# Designing a nanobody against a RelE/ParE family toxin

The target was a RelE/ParE family toxin, or possibly one domain of it, from a type II toxin-antitoxin system in the DPANN group of archaea.

Target sequence: MKIIYTEQSLETLQKMDNSARKIFIKRIEKLATIPQGRHLKFGLPFNVEEVTKQGRIVYLTKEETLYIIRCFATHKEYEKWYKSYK

Starting nanobody sequence: QVQLQESGGGLVQAGGSLRLSCAASGSTSGIVYYGWYRQAPGKEREQVAGISEDDQTYYADSVKGRFTISRDNDTVYLQMNSLKPEDTAVYYCAAFYLRTEGSVSLDFYWGQGTQVTVSS

A model of the two together, with the target as the first chain:
Amino acid sequence: MKIIYTEQSLETLQKMDNSARKIFIKRIEKLATIPQGRHLKFGLPFNVEEVTKQGRIVYLTKEETLYIIRCFATHKEYEKWYKSYK
Amino acid sequence: QVQLQESGGGLVQAGGSLRLSCAASGSTSGIVYYGWYRQAPGKEREQVAGISEDDQTYYADSVKGRFTISRDNDTVYLQMNSLKPEDTAVYYCAAFYLRTEGSVSLDFYWGQGTQVTVSS
């Protein structure tokens, strides 16, 4: 699949240290090679991939394109963002 | 650019049914997901149902088997059966819009809400 990043996802990746960024990029490339389920998780309009114990990738697929919506280095940052929809 | 307008709320006795509608207008081709949310007085807003552009659905456990979400073009419905007093709330339609022209983003829109009151 083609990969497209939001500005916010790129900003977060650029702020990560090199080792964390490489782990996220590798996981994103893996996501692009696997057929994605269209099943919604917990009523969210997007999918969430766990990276390391703390990291999260927020993404969705549309028309054979993988959109990287947000990346979070910590679960706390992900939870703060996720709760803004409540 | 997206406007959402709910309708179909009202007063109904317990065990009854209501059908909510949400009409989306404006630049609707980028909408990737619709949700129905509700908020009772003094409580936090909660999602009760959702539907993606490819018609995958989600239901909160409290409404499974009683509520059905559906979509017809730019109109989304919530069929509510076997209503209980605890379903009393303002019901909101919401939409997620994937913007792909210019900077890519996932945007979020709310409707104004419609009151549902279930009497015992």
């Amino acid at each position: 699949m083609k990969i497209i990043y939001t500005e916010q996802s790129l900003e977060t990746l650029q702020k990560m240290d090199n080792s964390a960024r490489k782990i996220f990029i590798k996981r994103i490339e893996k996501l692009a090679t696997i057929p994605q389920g269209r099943h919604l998780k917990f009523g969210l309009p997007f999918n969430v991939e766990e990276v390391t114990k703390q990291g999260r990738i927020v993404y969705l697929t549309k028309e054979e394109t993988l959109y990287i919506i947000r990346c979070f280095a910590t679960h706390k940052e992900y939870e703060k963002w996720y709760k803004s929809y409540k | 650019q997206v406007q959402l307008q709910e309708s179909g709320g009202g007063l109904v006795q317990a065990g009854g049914s209501l059908r909510l509608s949400c009409a989306a207008s404006g630049s609707t081709s980028g909408i990737v997901y619709y949700g129905w949310y509700r908020q009772a007085p003094g409580k936090e807003r909660e999602q009760v149902a959702g539907i993606s552009e490819d018609d995958q659905t989600y239901y909160a456990d409290s409404v499974k088997g009683r509520f059905t979400i559906s979509r017809d073009n730019d109109t989304v419905y919530l069929q509510m059966n076997s209503l209980k007093p605890e379903d009393t709330a303002v019901y909101y339609c919401a939409a997620f819009y994937l913007r792909t022209e210019g900077s890519v983003s996932l945007d979020f829109y709310w409707g104004q809400g419609t009151q549902v009151t279930v009497s015992s």

The site on the toxin combined a strand surface (Ile4, Tyr5, Leu60, Lys62, Tyr67, Ile69), a loop running from Arg38 to Phe46, and flanking residues including Thr6, Glu7, Gln8 and Tyr85. The nanobody met the loop mainly through its first two complementarity-determining regions, CDR1 and CDR2, and the strands through CDR3. Numbering is sequential along each chain and follows no antibody scheme.

All structures and outcomes here are predictions from a model, plausible but untested by experiment. Each candidate was made from, and compared with, the best design up to that point, called the template.

## Candidate 1

Mutating serine 52 to tyrosine and tyrosine 58 to leucine, both in CDR2, gave a candidate that ranked worse. Ser52 had rested against the toxin's Leu40, whereas Tyr52 met His39 and hydrogen-bonded to the Leu44 backbone. Position 58 shifted from the toxin's Gly43 to Phe42. The nanobody's Tyr33 also lost Leu40, so weaker coverage of that leucine may have outweighed the gains, though neither mutation could be blamed alone.

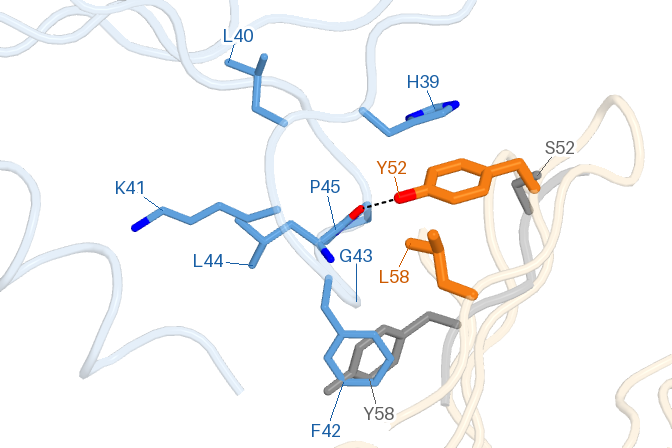
Serine 52 to tyrosine and tyrosine 58 to leucine beside the toxin's His39 to Pro45, with old side chains gray, new ones orange and target residues blue. Here and below, any dashes link polar atoms that lie close in one sampled model; the discussion ignores those that don't recur across predictions.

## Candidate 2

Changing glycine 102 to glutamate in CDR3 was disfavored by the calculation. Neither residue made a lasting contact with the toxin, and the nanobody's Gln56 even gained a hydrogen bond to the target's His39. The contacts did not explain the result, although glycine may have allowed a loop shape less accessible to glutamate.

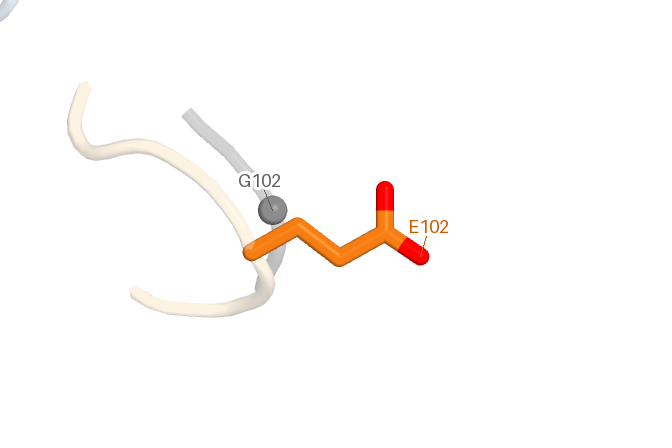
Glycine 102 to glutamate, with no target residue near enough to be drawn.

## Candidate 3

With aspartate 54 changed to phenylalanine and leucine 106 to proline, the candidate ranked far worse, and the model could not place it reliably. Asp54 in CDR2 had no persistent partner, but Leu106 in CDR3 had covered the toxin's Leu60 and Ile69. Proline shortens that hydrophobic reach and constrains the backbone, making it the likelier cause, though it was not tested separately.

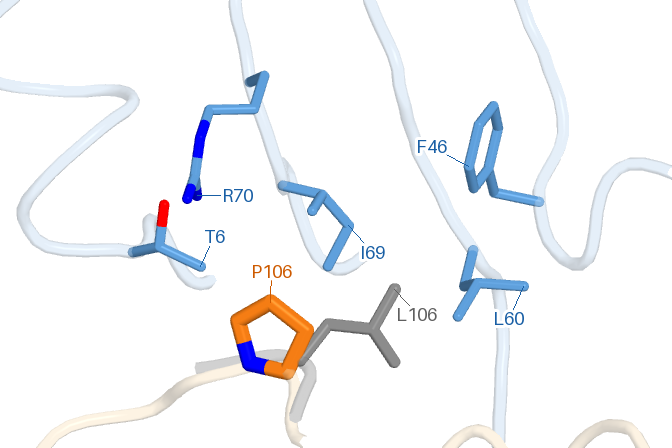
Leucine 106 to proline, near the toxin's Phe46, Leu60 and Ile69.

## Candidate 4

The CDR3 mutations leucine 98 to histidine and serine 103 to glycine were predicted to impair binding severely. Leu98 had lain against the toxin's Lys62 and Tyr67, and Ser103 had hydrogen-bonded to its Glu7. No dependable binding arrangement emerged, and the cost could have come from the more polar residue at 98, the missing hydroxyl at 103, or both.

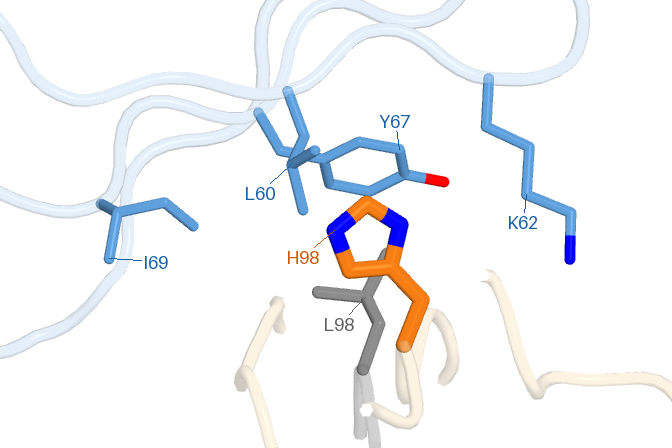
Leucine 98 to histidine, among the toxin's Leu60, Lys62, Tyr67 and Ile69.

## Candidate 5

Leucine 98 to aspartate, as a single mutation, ranked far worse. The position of the nanobody again became uncertain. A carboxylate might seem a good partner for the toxin's Lys62, but leucine had probably been using the hydrocarbon stem of that lysine and the ring of Tyr67. A short, charged side chain would cover such surfaces poorly and be costly to remove from water.

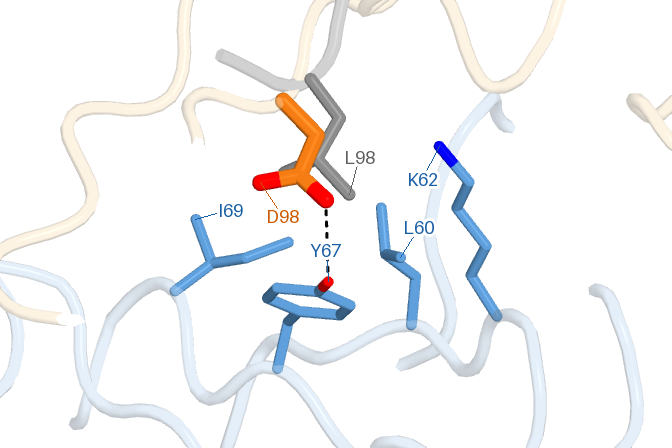
Leucine 98 to aspartate, with the toxin's Leu60, Lys62, Tyr67 and Ile69.

## Candidate 6

The modelled interface deteriorated when serine 105 in CDR3 was changed to glutamine. Both side chains only grazed the toxin's Thr6. Elsewhere, the nanobody's Leu106 lost the target's Ile69, and its Glu53 no longer lay against Lys62. The longer side chain may have disturbed the seating of the loop without adding a contact of its own.

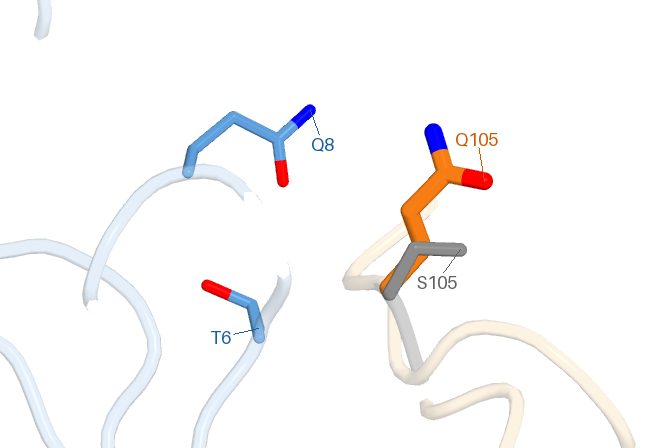
Serine 105 to glutamine, next to the toxin's Thr6 and Gln8.

## Candidate 7

Serine 29 to glycine, in CDR1, left the ranking essentially unchanged, and the template was retained. Either residue had only marginal contact with the toxin's Lys62, and small gains and losses elsewhere apparently balanced. The serine side chain seemed to contribute little.

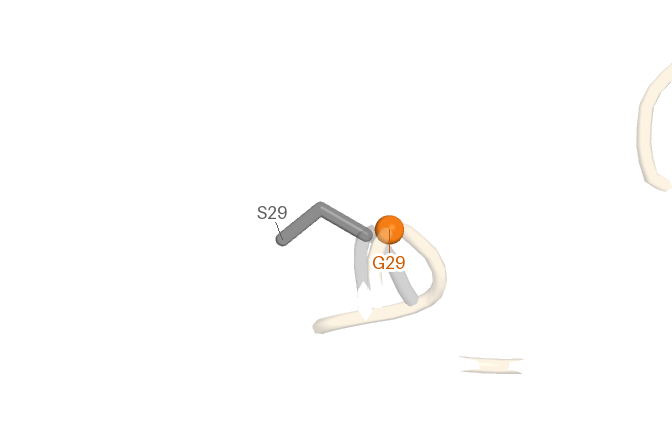
Serine 29 to glycine, shown without target residues because none lay close enough.

## Candidate 8

The calculation was indifferent to changing phenylalanine 108 to leucine, which was not carried forward. Leucine met the toxin's Tyr85 as phenylalanine had, suggesting that this CDR3 position could manage with a hydrophobic side chain that had no ring.

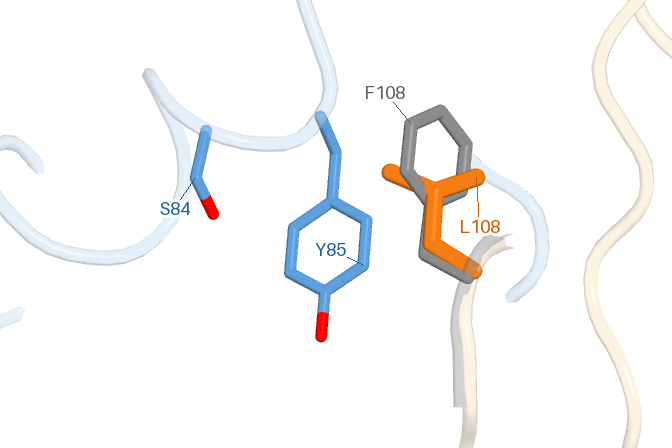
Phenylalanine 108 to leucine, beside the toxin's Ser84 and Tyr85.

## Candidate 9

Mutating tyrosine 33 to leucine and glutamate 53 to aspartate produced a candidate that ranked better and became the template. In CDR1, Tyr33 had contacted the toxin's Leu40 and Pro45 and hydrogen-bonded to the Gly43 backbone. Leu33 gave up that bond but added Leu44 to its nonpolar partners. In CDR2, Glu53 had formed a salt bridge with the toxin's Lys62, whereas Asp53 bridged to both Lys62 and Arg38.

Neighboring nanobody residues also closed on the target loop: Val32 on Pro45, Tyr58 on Leu40 and Phe96 on Leu44. Better hydrophobic coverage and better charge pairing were both plausible explanations, and their shares could not be separated.

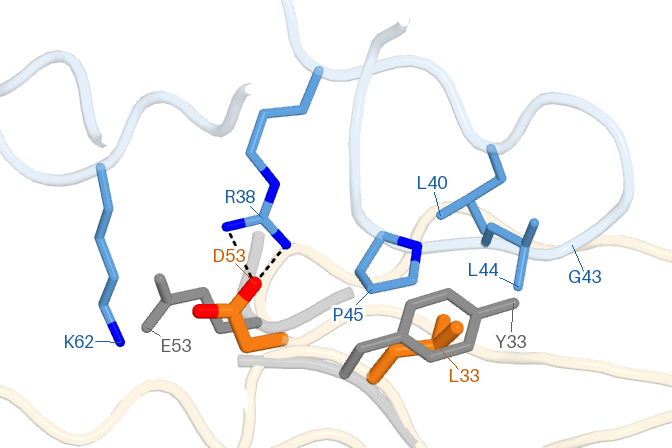
Tyrosine 33 to leucine and glutamate 53 to aspartate, with the toxin's Arg38, Leu40, Gly43, Leu44, Pro45 and Lys62.

## Candidate 10

Valine 32 to isoleucine, in CDR1, was predicted to improve binding and was carried forward. Valine had touched the toxin's Pro45, and isoleucine kept that contact while extending to Lys62. One extra carbon, with the same branching near the backbone, probably filled a small gap between the target's loop and strands.

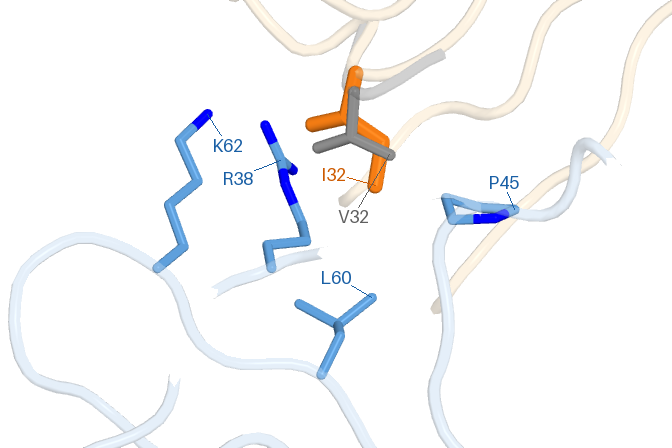
Valine 32 to isoleucine, near the toxin's Arg38, Pro45, Leu60 and Lys62.

## Candidate 11

Replacing serine 103 with threonine made no appreciable difference to the ranking, so serine stayed. Both hydroxyl-bearing residues lay against the toxin's Glu7. The nanobody's Val104 regained contact with the target's Thr6 and formed a backbone hydrogen bond with Glu7, but these additions brought no net advantage.

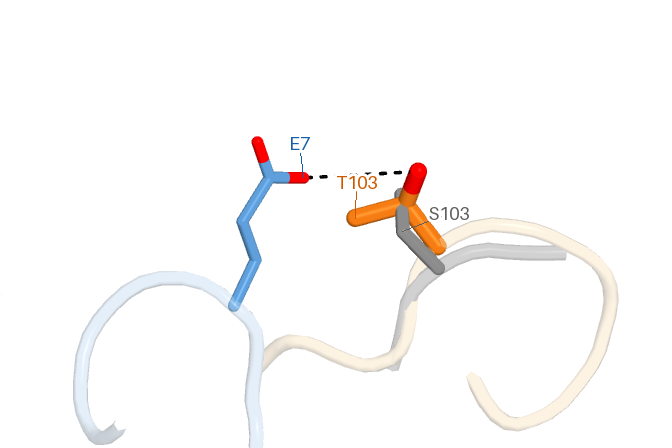
Serine 103 to threonine, beside the toxin's Glu7.

## Candidate 12

Isoleucine 32 to tryptophan, combined with serine 105 to tyrosine, was strongly disfavored, and the model settled on no trustworthy complex. Ile32 had fitted against the toxin's Pro45 and Lys62, while Ser105 had merely brushed Thr6. A space suited to isoleucine may have been too small for tryptophan, but enlarging position 105 had already proved unfavorable, so either mutation could have been responsible.

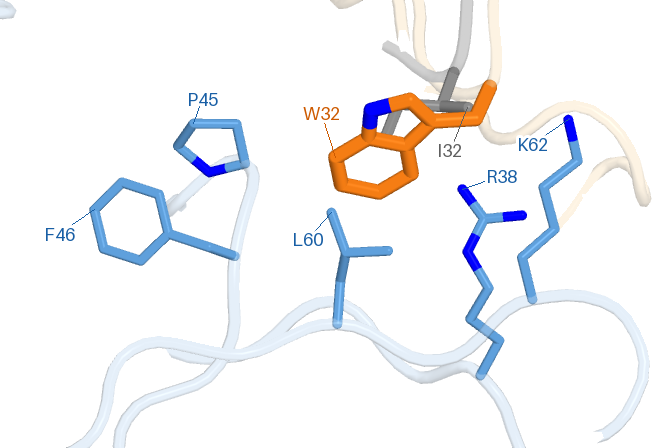
Isoleucine 32 to tryptophan, with the toxin's Arg38, Pro45, Phe46, Leu60 and Lys62.

## Candidate 13

After serine 52 was mutated to valine, the modelled interface deteriorated. Valine touched the toxin's Leu40 as serine had, but the nanobody's Leu33 lost that leucine, and its Gln56 lost a hydrogen bond to the target's Arg38 backbone. Position 33 had also lost Leu40 in candidate 1, suggesting that larger residues at 52 crowded their neighbors.

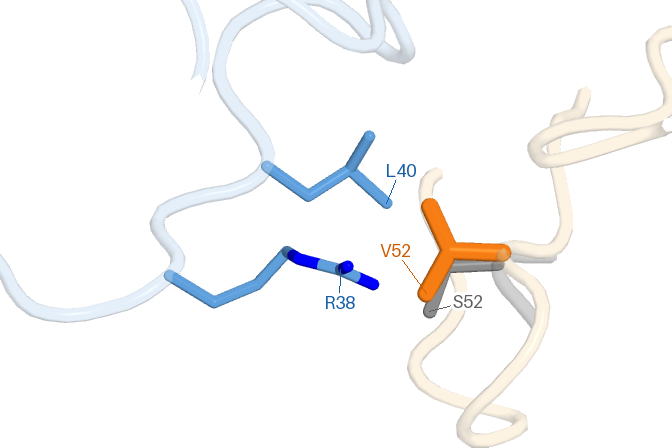
Serine 52 to valine, near the toxin's Arg38 and Leu40.

## Candidate 14

The candidate with leucine 98 changed to methionine ranked far worse. Methionine kept the toxin's Tyr67 but exchanged Lys62 for Leu60, while the nanobody's Leu106 lost both Leu60 and Ile69. New contacts with the target's Phe46 did not compensate. Since histidine and aspartate had also accompanied large losses, this position seemed to need the branched shape of leucine as well as its hydrophobicity.

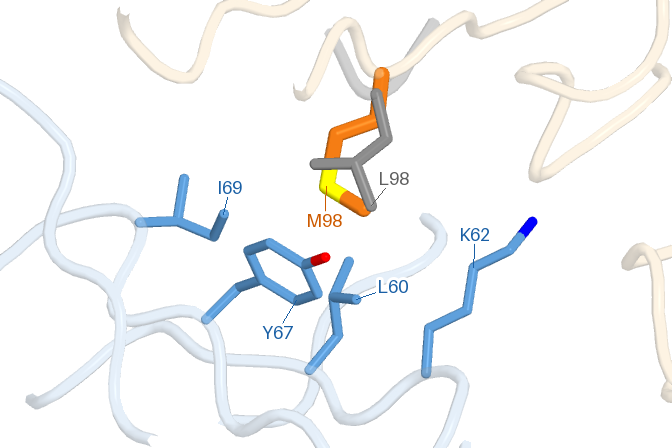
Leucine 98 to methionine, facing the toxin's Leu60, Lys62, Tyr67 and Ile69.

## Candidate 15

Threonine 100 to tryptophan, in CDR3, was predicted to impair binding greatly. Both residues leaned on the toxin's Tyr67, so the large ring found no additional partner. The nanobody's Arg99 and Ser103 gained polar contacts with the target's Glu7, while its Leu106 lost Leu60. The bulk may have displaced CDR3, but the contacts did not account for so large a decline.

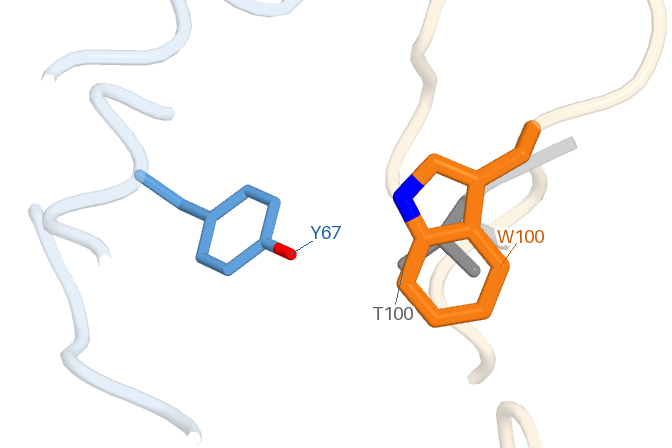
Threonine 100 to tryptophan, against the toxin's Tyr67.

## Candidate 16

Aspartate 54 to tyrosine together with phenylalanine 96 to leucine ranked about level with the template, and neither was kept. Tyr54 lay against the toxin's Arg38, which aspartate had only skimmed. In CDR3, Leu96 retained the target's Pro45 and Tyr85 and traded Leu44 for Phe46, while the nanobody's Leu33 lost Leu44 and Pro45. Both mutations may have been neutral, or their effects may have cancelled.

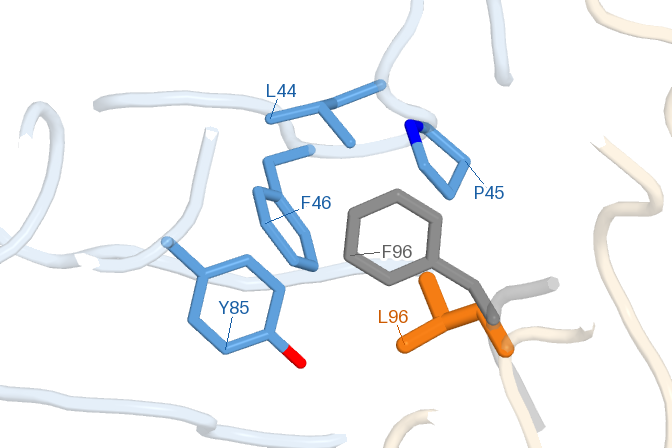
Phenylalanine 96 to leucine, among the toxin's Leu44, Pro45, Phe46 and Tyr85.

## Candidate 17

The calculation disfavored threonine 100 to asparagine. Asparagine hydrogen-bonded to the toxin's Tyr67 where threonine had made close side-chain contact. An exposed hydrogen bond competes with water and may have been a poor exchange. Taken with the tryptophan result, this suggested a preference for a compact, partly nonpolar residue.

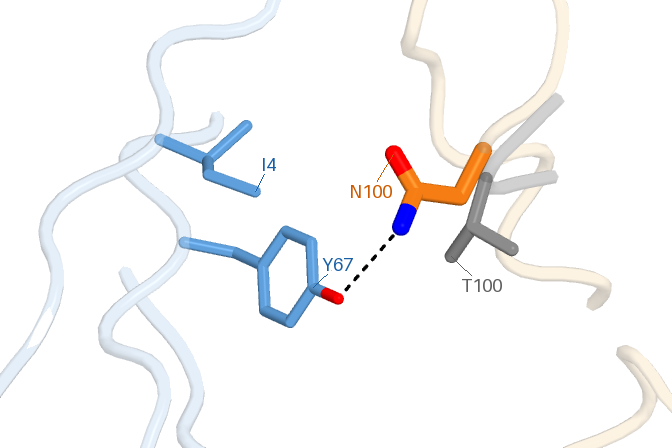
Threonine 100 to asparagine, near the toxin's Ile4 and Tyr67.

## Candidate 18

When leucine 33 was changed to tryptophan, the modelled interface improved, and the candidate became the template. Tryptophan gave up the toxin's Leu40 but kept Leu44 and Pro45, and it restored the hydrogen bond to the Gly43 backbone. Its indole, a broad nonpolar surface carrying an NH donor, apparently combined the merits of the earlier leucine and tyrosine.

Elsewhere, the nanobody's framework Tyr37 reached the toxin's Tyr85, its Phe96 moved from Leu44 to Phe46, and its Arg99 formed a salt bridge with Glu7. The candidate ranked better even though the nanobody's Leu106 lost the target's Leu60.

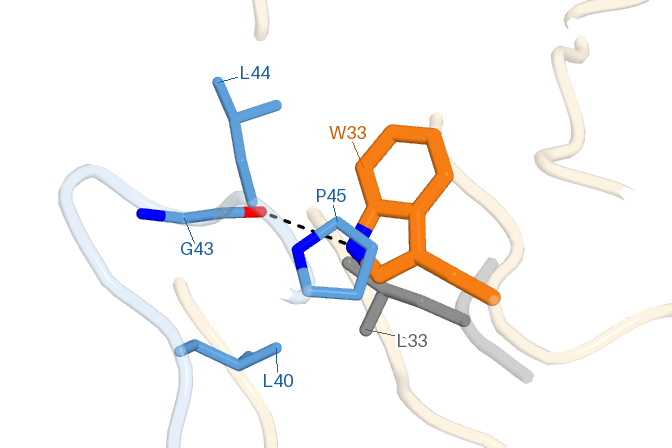
Leucine 33 to tryptophan, with the toxin's Leu40, Gly43, Leu44 and Pro45.

## Candidate 19

Phenylalanine 96 to tyrosine ranked worse. The ring still met the toxin's Pro45, Phe46 and Tyr85, but the nanobody's Tyr37 lost both its contact with Tyr85 and its hydrogen bond to that residue's backbone. The added hydroxyl may have intruded on a pocket better suited to the wholly nonpolar phenylalanine or leucine.

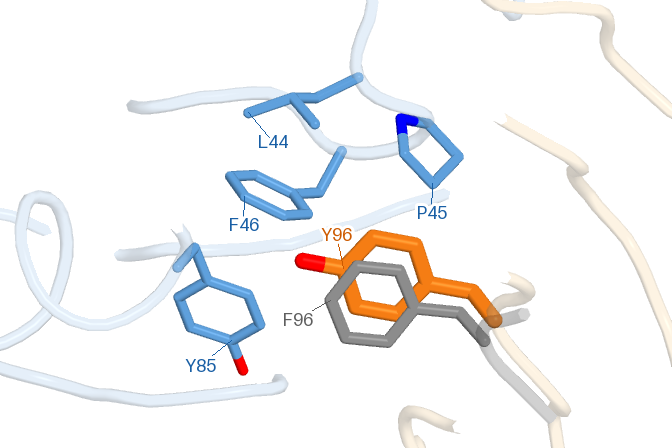
Phenylalanine 96 to tyrosine, beside the toxin's Leu44, Pro45, Phe46 and Tyr85.

## The final design

Candidate 18 was the best overall, ranking far better than the start with a confidently predicted interface. Its net mutations were valine 32 to isoleucine, tyrosine 33 to tryptophan and glutamate 53 to aspartate.

Final nanobody sequence: QVQLQESGGGLVQAGGSLRLSCAASGSTSGIIWYGWYRQAPGKEREQVAGISDDDQTYYADSVKGRFTISRDNDTVYLQMNSLKPEDTAVYYCAAFYLRTEGSVSLDFYWGQGTQVTVSS

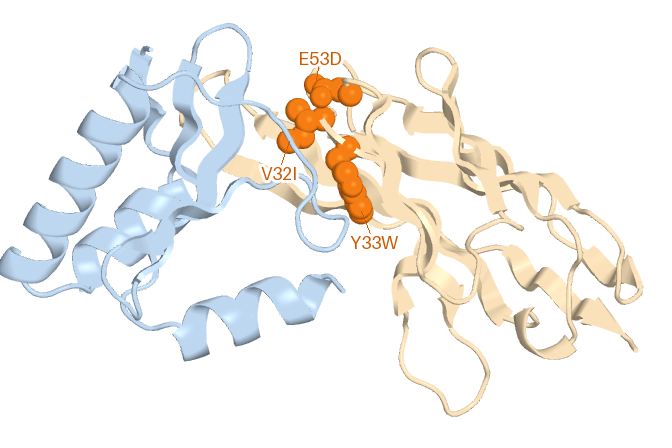
The final complex, with the toxin pale blue, the nanobody pale orange and side chains that differ from the start as orange spheres.

## What the predictions favored

At the toxin's loop, the predictions favored nonpolar coverage of Leu44 and Pro45 with a hydrogen bond to the Gly43 backbone, best supplied by the nanobody's Trp33 with Ile32 alongside. The target's Arg38 and Lys62 were suited by an acidic partner, Asp53, although its benefit was never isolated. Around the toxin's Phe46 and Tyr85, the nanobody used Tyr37 and hydrophobic residues at 96 and 108.

On the strands, CDR3 carried the interface: Leu98 and the compact Thr100 against the target's Tyr67, Val104 against Ile4 and Tyr67, and Leu106 against Ile69. The toxin's Glu7 was met by the nanobody's Arg99 and a small hydroxyl-bearing residue at 103.

The predictions argued against replacing the nanobody's Leu98 or Thr100, enlarging Ser52 or Ser105, putting glutamate at 102, or adding a hydroxyl at 96. Proline at 106 and tryptophan at 32 were suspect, though seen only in paired mutations. Overall, the calculation favored a closer fit to the toxin's loop while CDR3 was left as it began.